User: The target is the ATP-cone domain of the transcriptional repressor NrdR from Thermoanaerobacter sp.

Target sequence: ILVIKKDNRREVYDRDKILKGMIKACEKRPVPIKVLEEITDEIDKRIINSMEREITSTEIGEMVMEKLKNVDEVAYVRFASVYRQFKDINT

Starting antibody Fv, numbered sequentially along each chain: VH: EVQLVESGAEVKKPGSSVKVSCKASGGSLSNYIYTWVRQAPGQGLEWVGGFTDDFDTENYAQKFQGRVTITADESTSTAYMELTSLTSEDTAVYYCAREEFFGLEKHIPWGQGTLVTVSS VL: DIQLTQSPSSLSASVGDRVTITCQASQDIYEDLNWYQQKPGKAPNLLIYDADTLQTGVPSRFRGSGSGTDFTFTISSLQPEDIATYYCQQDLLLRGTFGQGTRLEIK

Folding the sequences together gives this model.
């Protein structure tokens, strides 16, 4: 499975990047690593079960934000600041 | 040890553009946040924008939105900042910095700075 | 953009004094605040990250504290080599807004 970047570069899909990104977003937050591993597994299954050969980095980011929204508000805000150019954190 | 080397000083006319490069001494292409910061003579540090390859995202300070573009070339481990429609108020030293996105330890090397002078 | 306001803008103190600089954010930034030192003609140097964590190799006289919107940077006993300008910086991913800076001089 290839990840399509916005400048049309291709990168091999790596589930560990998903996990590491969430660990970074949860720095100093009371979120157990097992919770993040379970979320990573769910997202990985979704990507693999889609049977798609390509996925965008934006699509992966949306899946992560969807999961983090219900896990920790601070982690969600931190991660979303990378993905959505938040000018207003009320969303 | 990672070193960031920026391109040389430039003298530009108002209305023109400048593109500053920032080359890292490592060959790794992903897992970094590249940040550009400028400092006008006698003034404070001003964040220009940032870019990360891992999520194809960039953010720019609002005052630069529409005039600045930050990119990276993975094959050369080089980040770029291009600023258009230059005025004398853009005269500054432009710094790049790089942070490992997934790093366990905080390490932020900075470039030596690039003086851009805008004069008529 | 998030605004960071430092106080004071400049400060004179004697060797051995306790120095305190504050930084106020326009909105809640949790603990995502860094402190930098910049000496004339040099690139900024990271001292403290995540509000209170001392960077490797930074002397223990430097300290940071705070969360939310109100942050404090302290030098417990000022040394001659601490003459510099100090900046707070918010550190959300891909966002790096700086405070206006505090110039520190030795009397």
């Amino acid at each position: 499975i290839l990840v399509i970047k916005k400048d049309n570069r291709r990168e091999v899909y790596d589930r560990d990047k998903i996990l590491k990104g969430m660990i970074k977003a949860c720095e100093k937050r009371p979120v157990p690593i097992k919770v993040l591993e379970e979320i990573t597994d769910e997202i990985d299954k979704r990507i693999i079960n889609s049977m798609e050969r390509e996925i965008t980095s934006t699509e992966i980011g949306e899946m992560v934000m969807e999961k983090l929204k219900n896990v920790d508000e601070v982690a969600y805000v931190r991660f979303a600041s990378v993905y959505r150019q938040f000018k207003d954190i009320n969303t | 040890e990672v070193q960031l080397v920026e391109s040389g000083a430039e003298v530009k006319k108002p209305g023109s553009s400048v593109k500053v490069s920032c080359k890292a001494s490592g060959g790794s292409l992903s897992n970094y946040i590249y940040t550009w910061v400028r400092q006008a003579p006698g003034q404070g540090l001003e964040w220009v924008g940032g870019f990360t390859d891992d999520f194809d995202t960039e953010n720019y300070a609002q005052k630069f939105q529409g005039r600045v573009t930050i990119t990276a070339d993975e094959s050369t481990s080089t980040a770029y900042m291009e600023l258009t429609s230059l005025t004398s108020e853009d005269t500054a030293v432009y710094y790049c910095a790089r942070e490992e996105f997934f790093g366990l330890e905080k390490h932020i090397p900075w470039g030596q700075g690039t003086l851009v002078t805008v004069s008529s | 953009d998030i605004q960071l306001t430092q106080s004071p803008s400049s400060l004179s103190a004697s060797v051995g004094d306790r120095v305190t600089i504050t930084c106020q954010a326009s909105q809640d930034i949790y603990e995502d605040l860094n402190w930098y030192q910049q000496k004339p003609g040099k690139a900024p140097n990271l001292l403290i990250y995540d509000a209170d964590t001392l960077q490797t190799g930074v002397p223990s006289r430097f300290r940071g504290s705070g969360s939310g919107t109100d942050f404090t940077f302290t030098i417990s006993s000022l040394q001659p080599e601490d003459i510099a300008t100090y900046y707070c910086q918010q550190d959300l991913l891909l966002r790096g807004t700086f405070g206006q800076g505090t110039r520190l001089e030795i009397k």

All structures and binding outcomes here are computed predictions, not measurements.

What happens with heavy-chain F102H and light-chain L92E?

Model: This variant is predicted to bind worse than the start. In CDR-H3, F102 lies against target K17, K20 and G21, while L92 in CDR-L3 only grazes target R78. Both replacements are more polar, but the variant cannot be placed reliably, so the cause is unclear.

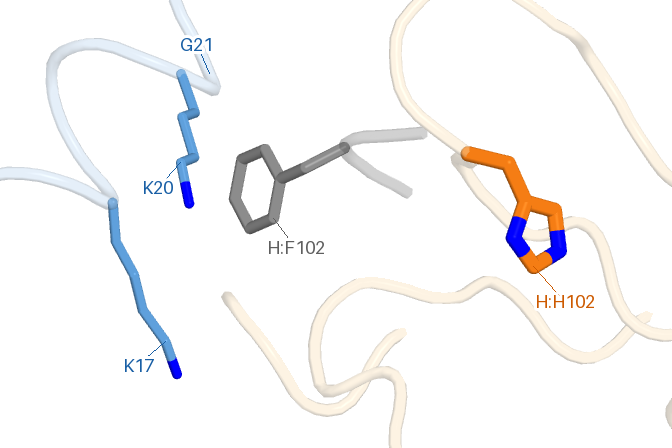
Heavy-chain F102H laid onto the earlier pose near target K17, K20 and G21, with the old side chain gray, the new one orange and target residues blue. Dashes in these pictures mark polar contacts in a single prediction; the text counts only contacts that most of the models share.

User: What about heavy-chain D53Y and T57Y with light-chain L93I?

Model: Predicted binding is worse. In CDR-H2, D53 forms salt bridges with target K5 and R9, and T57 hydrogen-bonds to the backbone of target V82; L93 only brushes target S81. Lost charge or added bulk could be responsible, though there is no dependable pose to check.

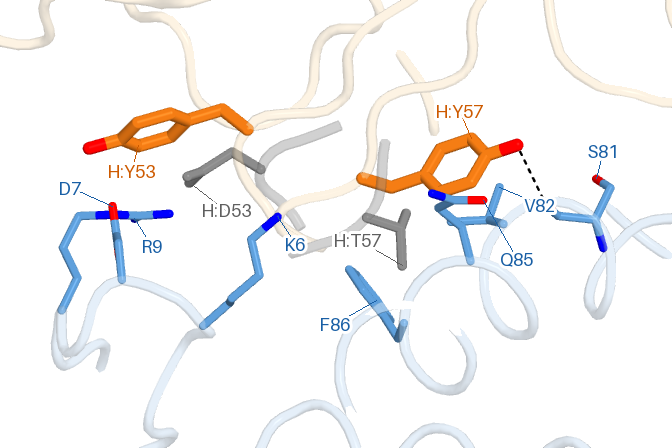
Heavy-chain T57Y and D53Y with target K6, R9, V82 and Q85.

User: And heavy-chain F55Y and F102Y with light-chain R95P?

Model: This combination is predicted to bind better and becomes the current lead. Y102 keeps the phenylalanine's contacts. In CDR-H2, F55 rests on target F79, V82 and Y83, whereas Y55 retains only F79. P95 gives up the arginine's faint touch on target F86 and K87. Removing a positive charge may suit this basic surface, but the contacts reveal no clear source of the gain.

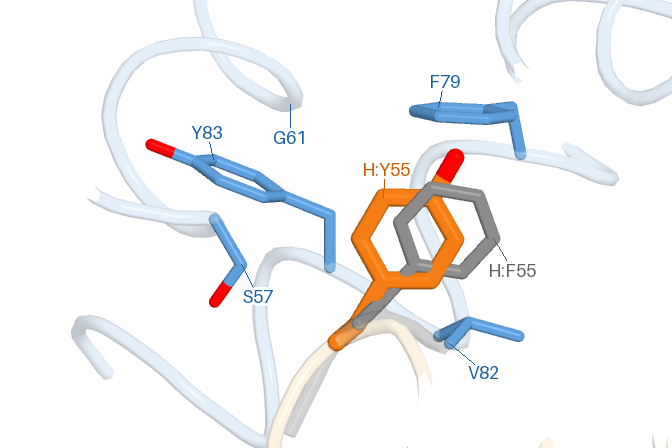
Heavy-chain F55Y with target F79, V82 and Y83.

User: How do heavy-chain N31L and E58G fare with light-chain L92F?

Model: They are predicted to bind far worse than the current lead. There, N31 in CDR-H1 skims target K17, E58 pairs with target K6, and L92 sits against target V77. Glycine removes a charge and may loosen CDR-H2, while phenylalanine may crowd its site. With the pose uncertain, these remain guesses.

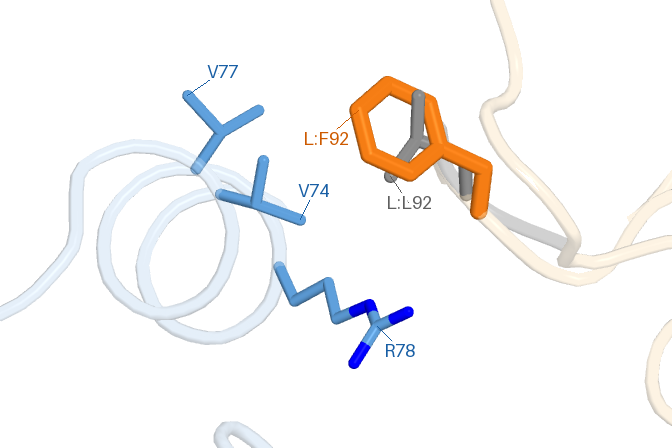
Light-chain L92F with target V74, V77 and R78.

User: What does heavy-chain F101E do?

Model: Predicted binding is about the same, so the current lead stays. F101 in CDR-H3 hardly reaches target K24. E101 hydrogen-bonds to it through the backbone but forms no salt bridge, suggesting that the added charge goes unused.

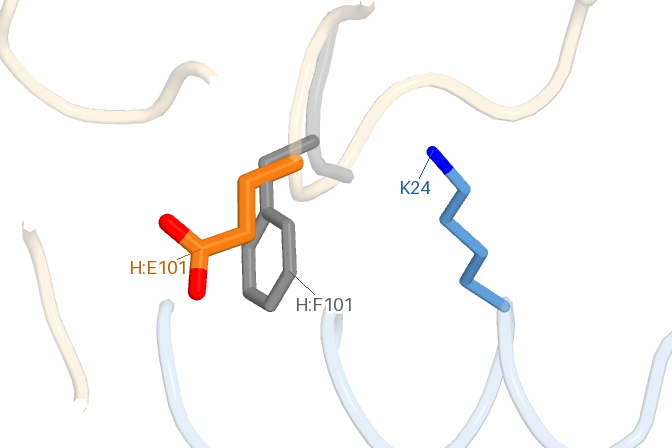
Heavy-chain F101E with target K24.

User: What about heavy-chain Y102R with light-chain D52G and L94G?

Model: The variant is predicted to bind far worse. Arginine brings positive charge to where Y102 meets target K17 and K20. D52G removes the CDR-L2 acid paired with target K28, and L94G strips a side chain near target S81. Any of these could hurt, and no reliable pose emerges.

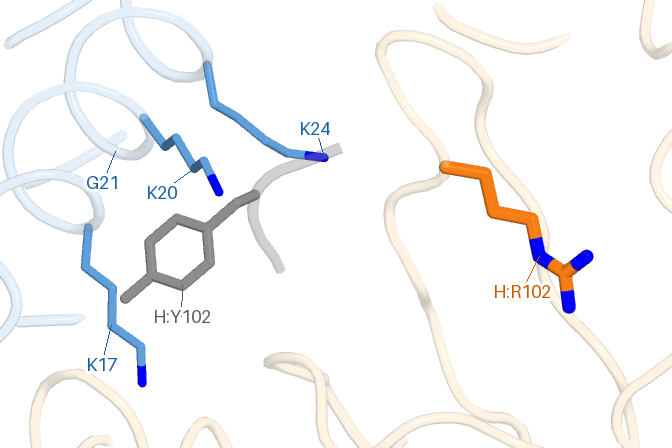
Heavy-chain Y102R laid onto the earlier pose near target K17, K20, G21 and K24.

User: And heavy-chain D53E with light-chain D52S?

Model: This pair is predicted to bind worse. E53 keeps the aspartate's backbone hydrogen bond to target K5 and salt bridge to R9, and remains close to the like-charged target E11. S52 loses the salt bridge to target K28. That is the visible cost, although the longer glutamate may also contribute.

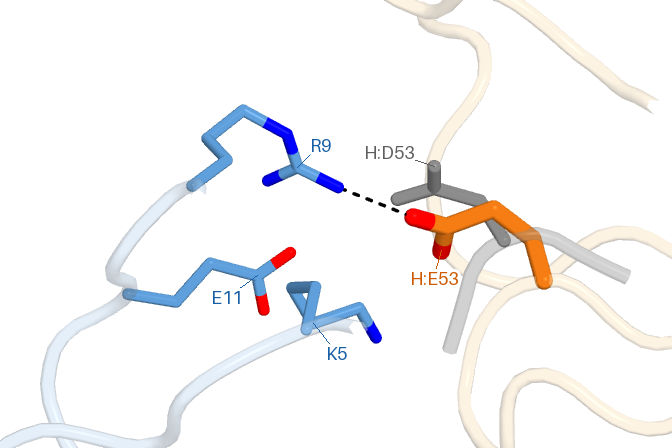
Heavy-chain D53E with target K5, R9 and E11.

User: What comes of heavy-chain Y55F and Y102F with light-chain L92D?

Model: Far worse binding is predicted, with no trustworthy pose. Both rings lose their hydroxyls, and a charge replaces the leucine lying against hydrophobic target V77. That site plausibly disfavors an acid, but the three effects cannot be separated.

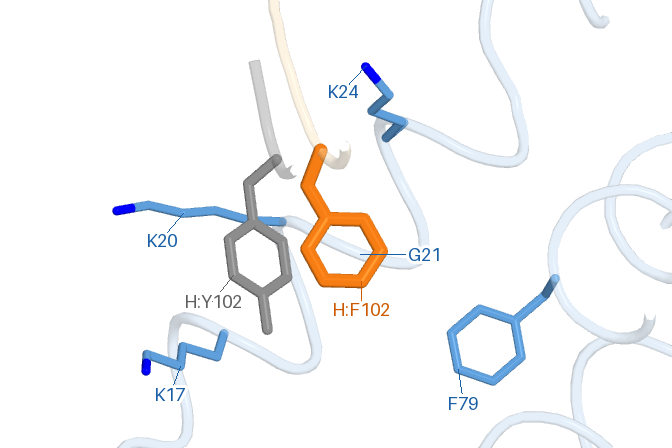
Heavy-chain Y102F laid onto the earlier pose near target K17, K20, G21 and F79.

User: What does light-chain L94I do?

Model: It leaves predicted binding essentially unchanged and is not kept. The CDR-L3 leucine grazes target S81, and isoleucine settles more closely against it, apparently too small a difference to matter here.

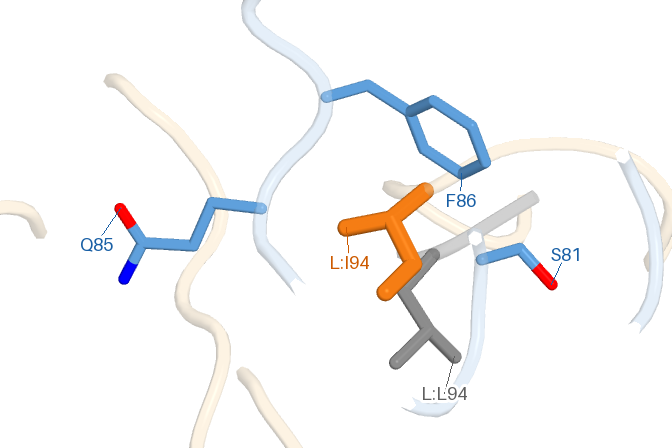
Light-chain L94I with target S81, Q85 and F86.

User: How about heavy-chain D54S?

Model: It is predicted to bind worse. D54 in CDR-H2 has a salt bridge to target K17 and a backbone hydrogen bond to target K5, while serine makes no lasting contact. The attraction to K17 seems to outweigh any repulsion from nearby target E11.

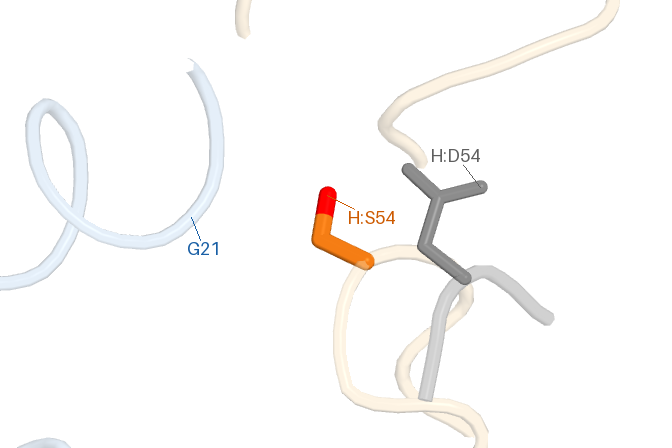
Heavy-chain D54S near target G21, with the old binder laid onto the new pose.

User: And heavy-chain F101L?

Model: Predicted binding is better, making this the current lead. Leucine only lightly touches target K24 and now V82. Elsewhere, heavy-chain Y55 gains contact with target V82 and light-chain L93 with target V77, although heavy-chain E99 loses its salt bridge to target K24. The smaller side chain may help the surrounding loops settle onto hydrophobic surface.

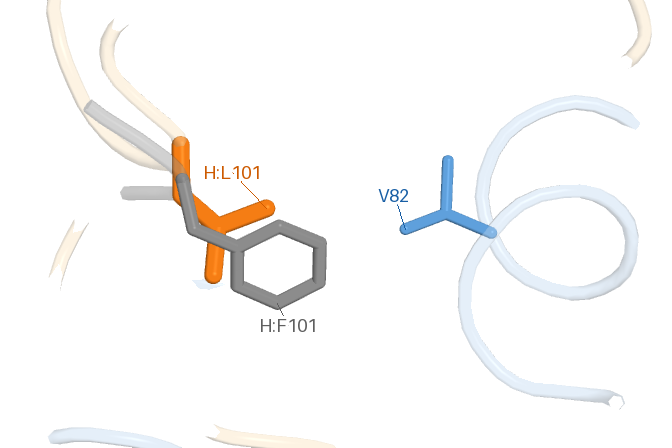
Heavy-chain F101L with target V82.

User: What happens with heavy-chain Y102L?

Model: It is predicted to bind far worse. Tyrosine here covers target K20 and G21; leucine reaches K17 and G21 but leaves K20. Heavy-chain E58 also loses its salt bridge to target K6, and new polar contacts elsewhere do not compensate. A broad ring probably fits best over the helix surface that glycine leaves open.

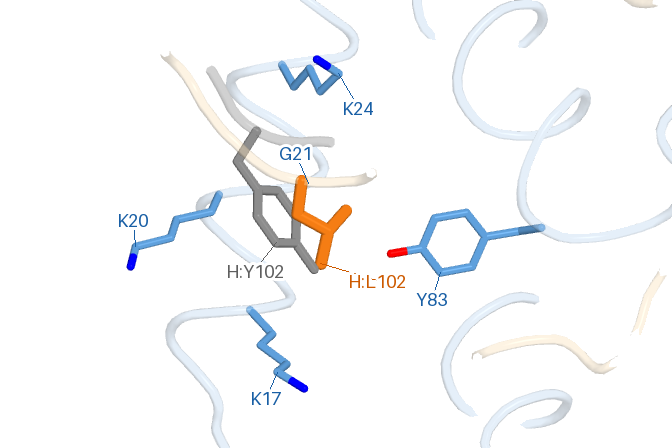
Heavy-chain Y102L with target K17, K20 and G21.

User: What about light-chain D32A and D52E?

Model: Together they are predicted to bind worse. Alanine removes the CDR-L1 salt bridge between D32 and target R78. D52 only skims target K28 in the current lead, and E52 makes no stable contact. The lost salt bridge is the likelier cause, though it is not isolated.

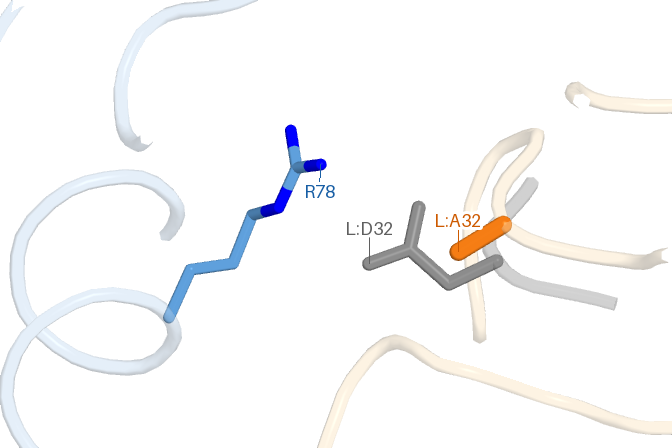
Light-chain D32A with target R78.

User: And heavy-chain E100D with light-chain L94I?

Model: This variant is predicted to bind far better and becomes the current lead. I94 keeps the backbone hydrogen bond to target S81 and adds contact with V82, while heavy-chain D54 now nestles against target K17. Neither acid at CDR-H3 position 100 holds a target contact, so any effect there is probably indirect. L94I alone was neutral in an earlier background, so the gain may depend on the combination.

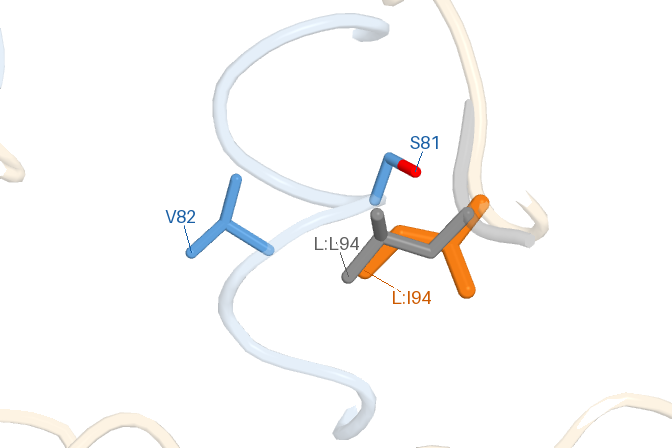
Light-chain L94I with target S81 and V82.

User: What does light-chain D50M do?

Model: Predicted binding hardly moves, and the current lead stands. D50 in CDR-L2 sits near the like-charged target E27. Methionine removes that pairing, lies against target E27 and K28, and makes a backbone hydrogen bond to K28. The contacts do not explain why this brings no gain.

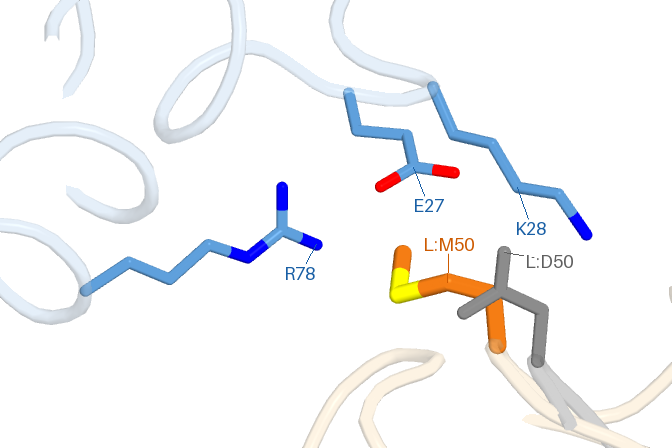
Light-chain D50M with target E27, K28 and R78.

User: How does heavy-chain Y55F fare?

Model: Worse binding is predicted. Both rings rest on target F79, V82 and Y83, so the contacts offer no explanation. Still, this variant isolates the hydroxyl, suggesting that it helps and that F55Y contributed to the earlier gain.

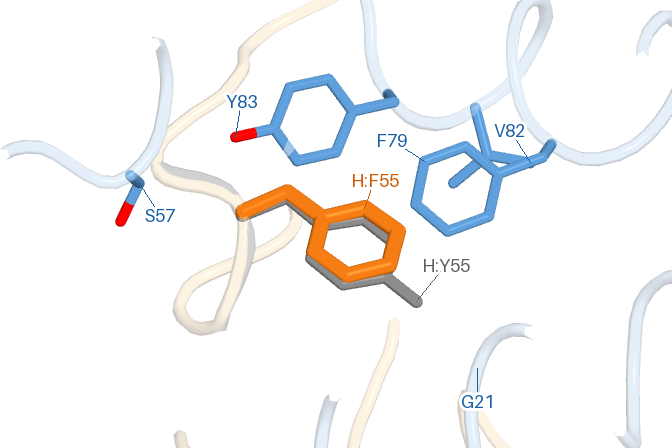
Heavy-chain Y55F with target F79, V82 and Y83.

User: And heavy-chain D56L?

Model: It is predicted to bind far worse. D56 in CDR-H2 lies against target K5 and K6, hydrogen-bonding to K6 through both backbone and side chain. Leucine merely touches K6, and heavy-chain E58 loses its salt bridge there too. A short polar side chain appears to anchor this loop.

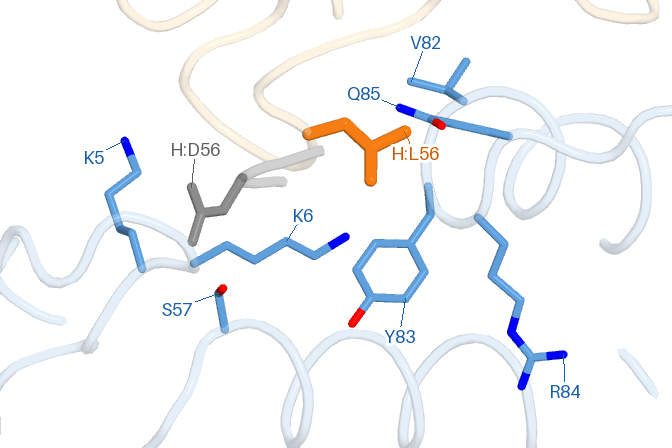
Heavy-chain D56L with target K5 and K6.

User: Which design is best overall, and what does this target want?

Model: The best carries heavy-chain F55Y, E100D, F101L and F102Y with light-chain L94I and R95P. It is predicted to bind far better than the start, with a confidently modelled interface.

Final sequence: VH: EVQLVESGAEVKKPGSSVKVSCKASGGSLSNYIYTWVRQAPGQGLEWVGGFTDDYDTENYAQKFQGRVTITADESTSTAYMELTSLTSEDTAVYYCAREDLYGLEKHIPWGQGTLVTVSS VL: DIQLTQSPSSLSASVGDRVTITCQASQDIYEDLNWYQQKPGKAPNLLIYDADTLQTGVPSRFRGSGSGTDFTFTISSLQPEDIATYYCQQDLLIPGTFGQGTRLEIK

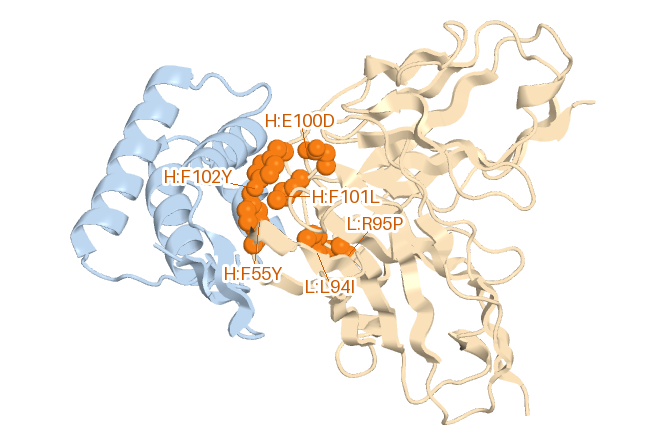
The final complex, with the target pale blue, the binder pale orange and side chains that differ from the start as orange spheres.

The predictions favor an acidic CDR-H2 facing the target's basic residues. Heavy-chain D53 meets target K5 and R9, D54 meets K17, and D56 and E58 engage K6, with the clearest evidence for D54 and D56. Light-chain D32, opposite target R78, also looks worth keeping.

They also favor tyrosine at heavy-chain 55, against target F79, V82 and Y83, and an aromatic ring at heavy-chain 102, over target K17, K20 and G21. Leucine suits heavy-chain 101. Light-chain L93 and I94 supply hydrophobic contact with target V77 and V82, with I94 favored alongside heavy-chain D100.

The predictions argue against neutralizing heavy-chain D54 or D56, removing the hydroxyl at 55, or losing the ring at 102. Every variant that replaces light-chain L92 also fares worse, though always with other mutations present. Extra contacts alone, as at light-chain 50, need not improve predicted binding.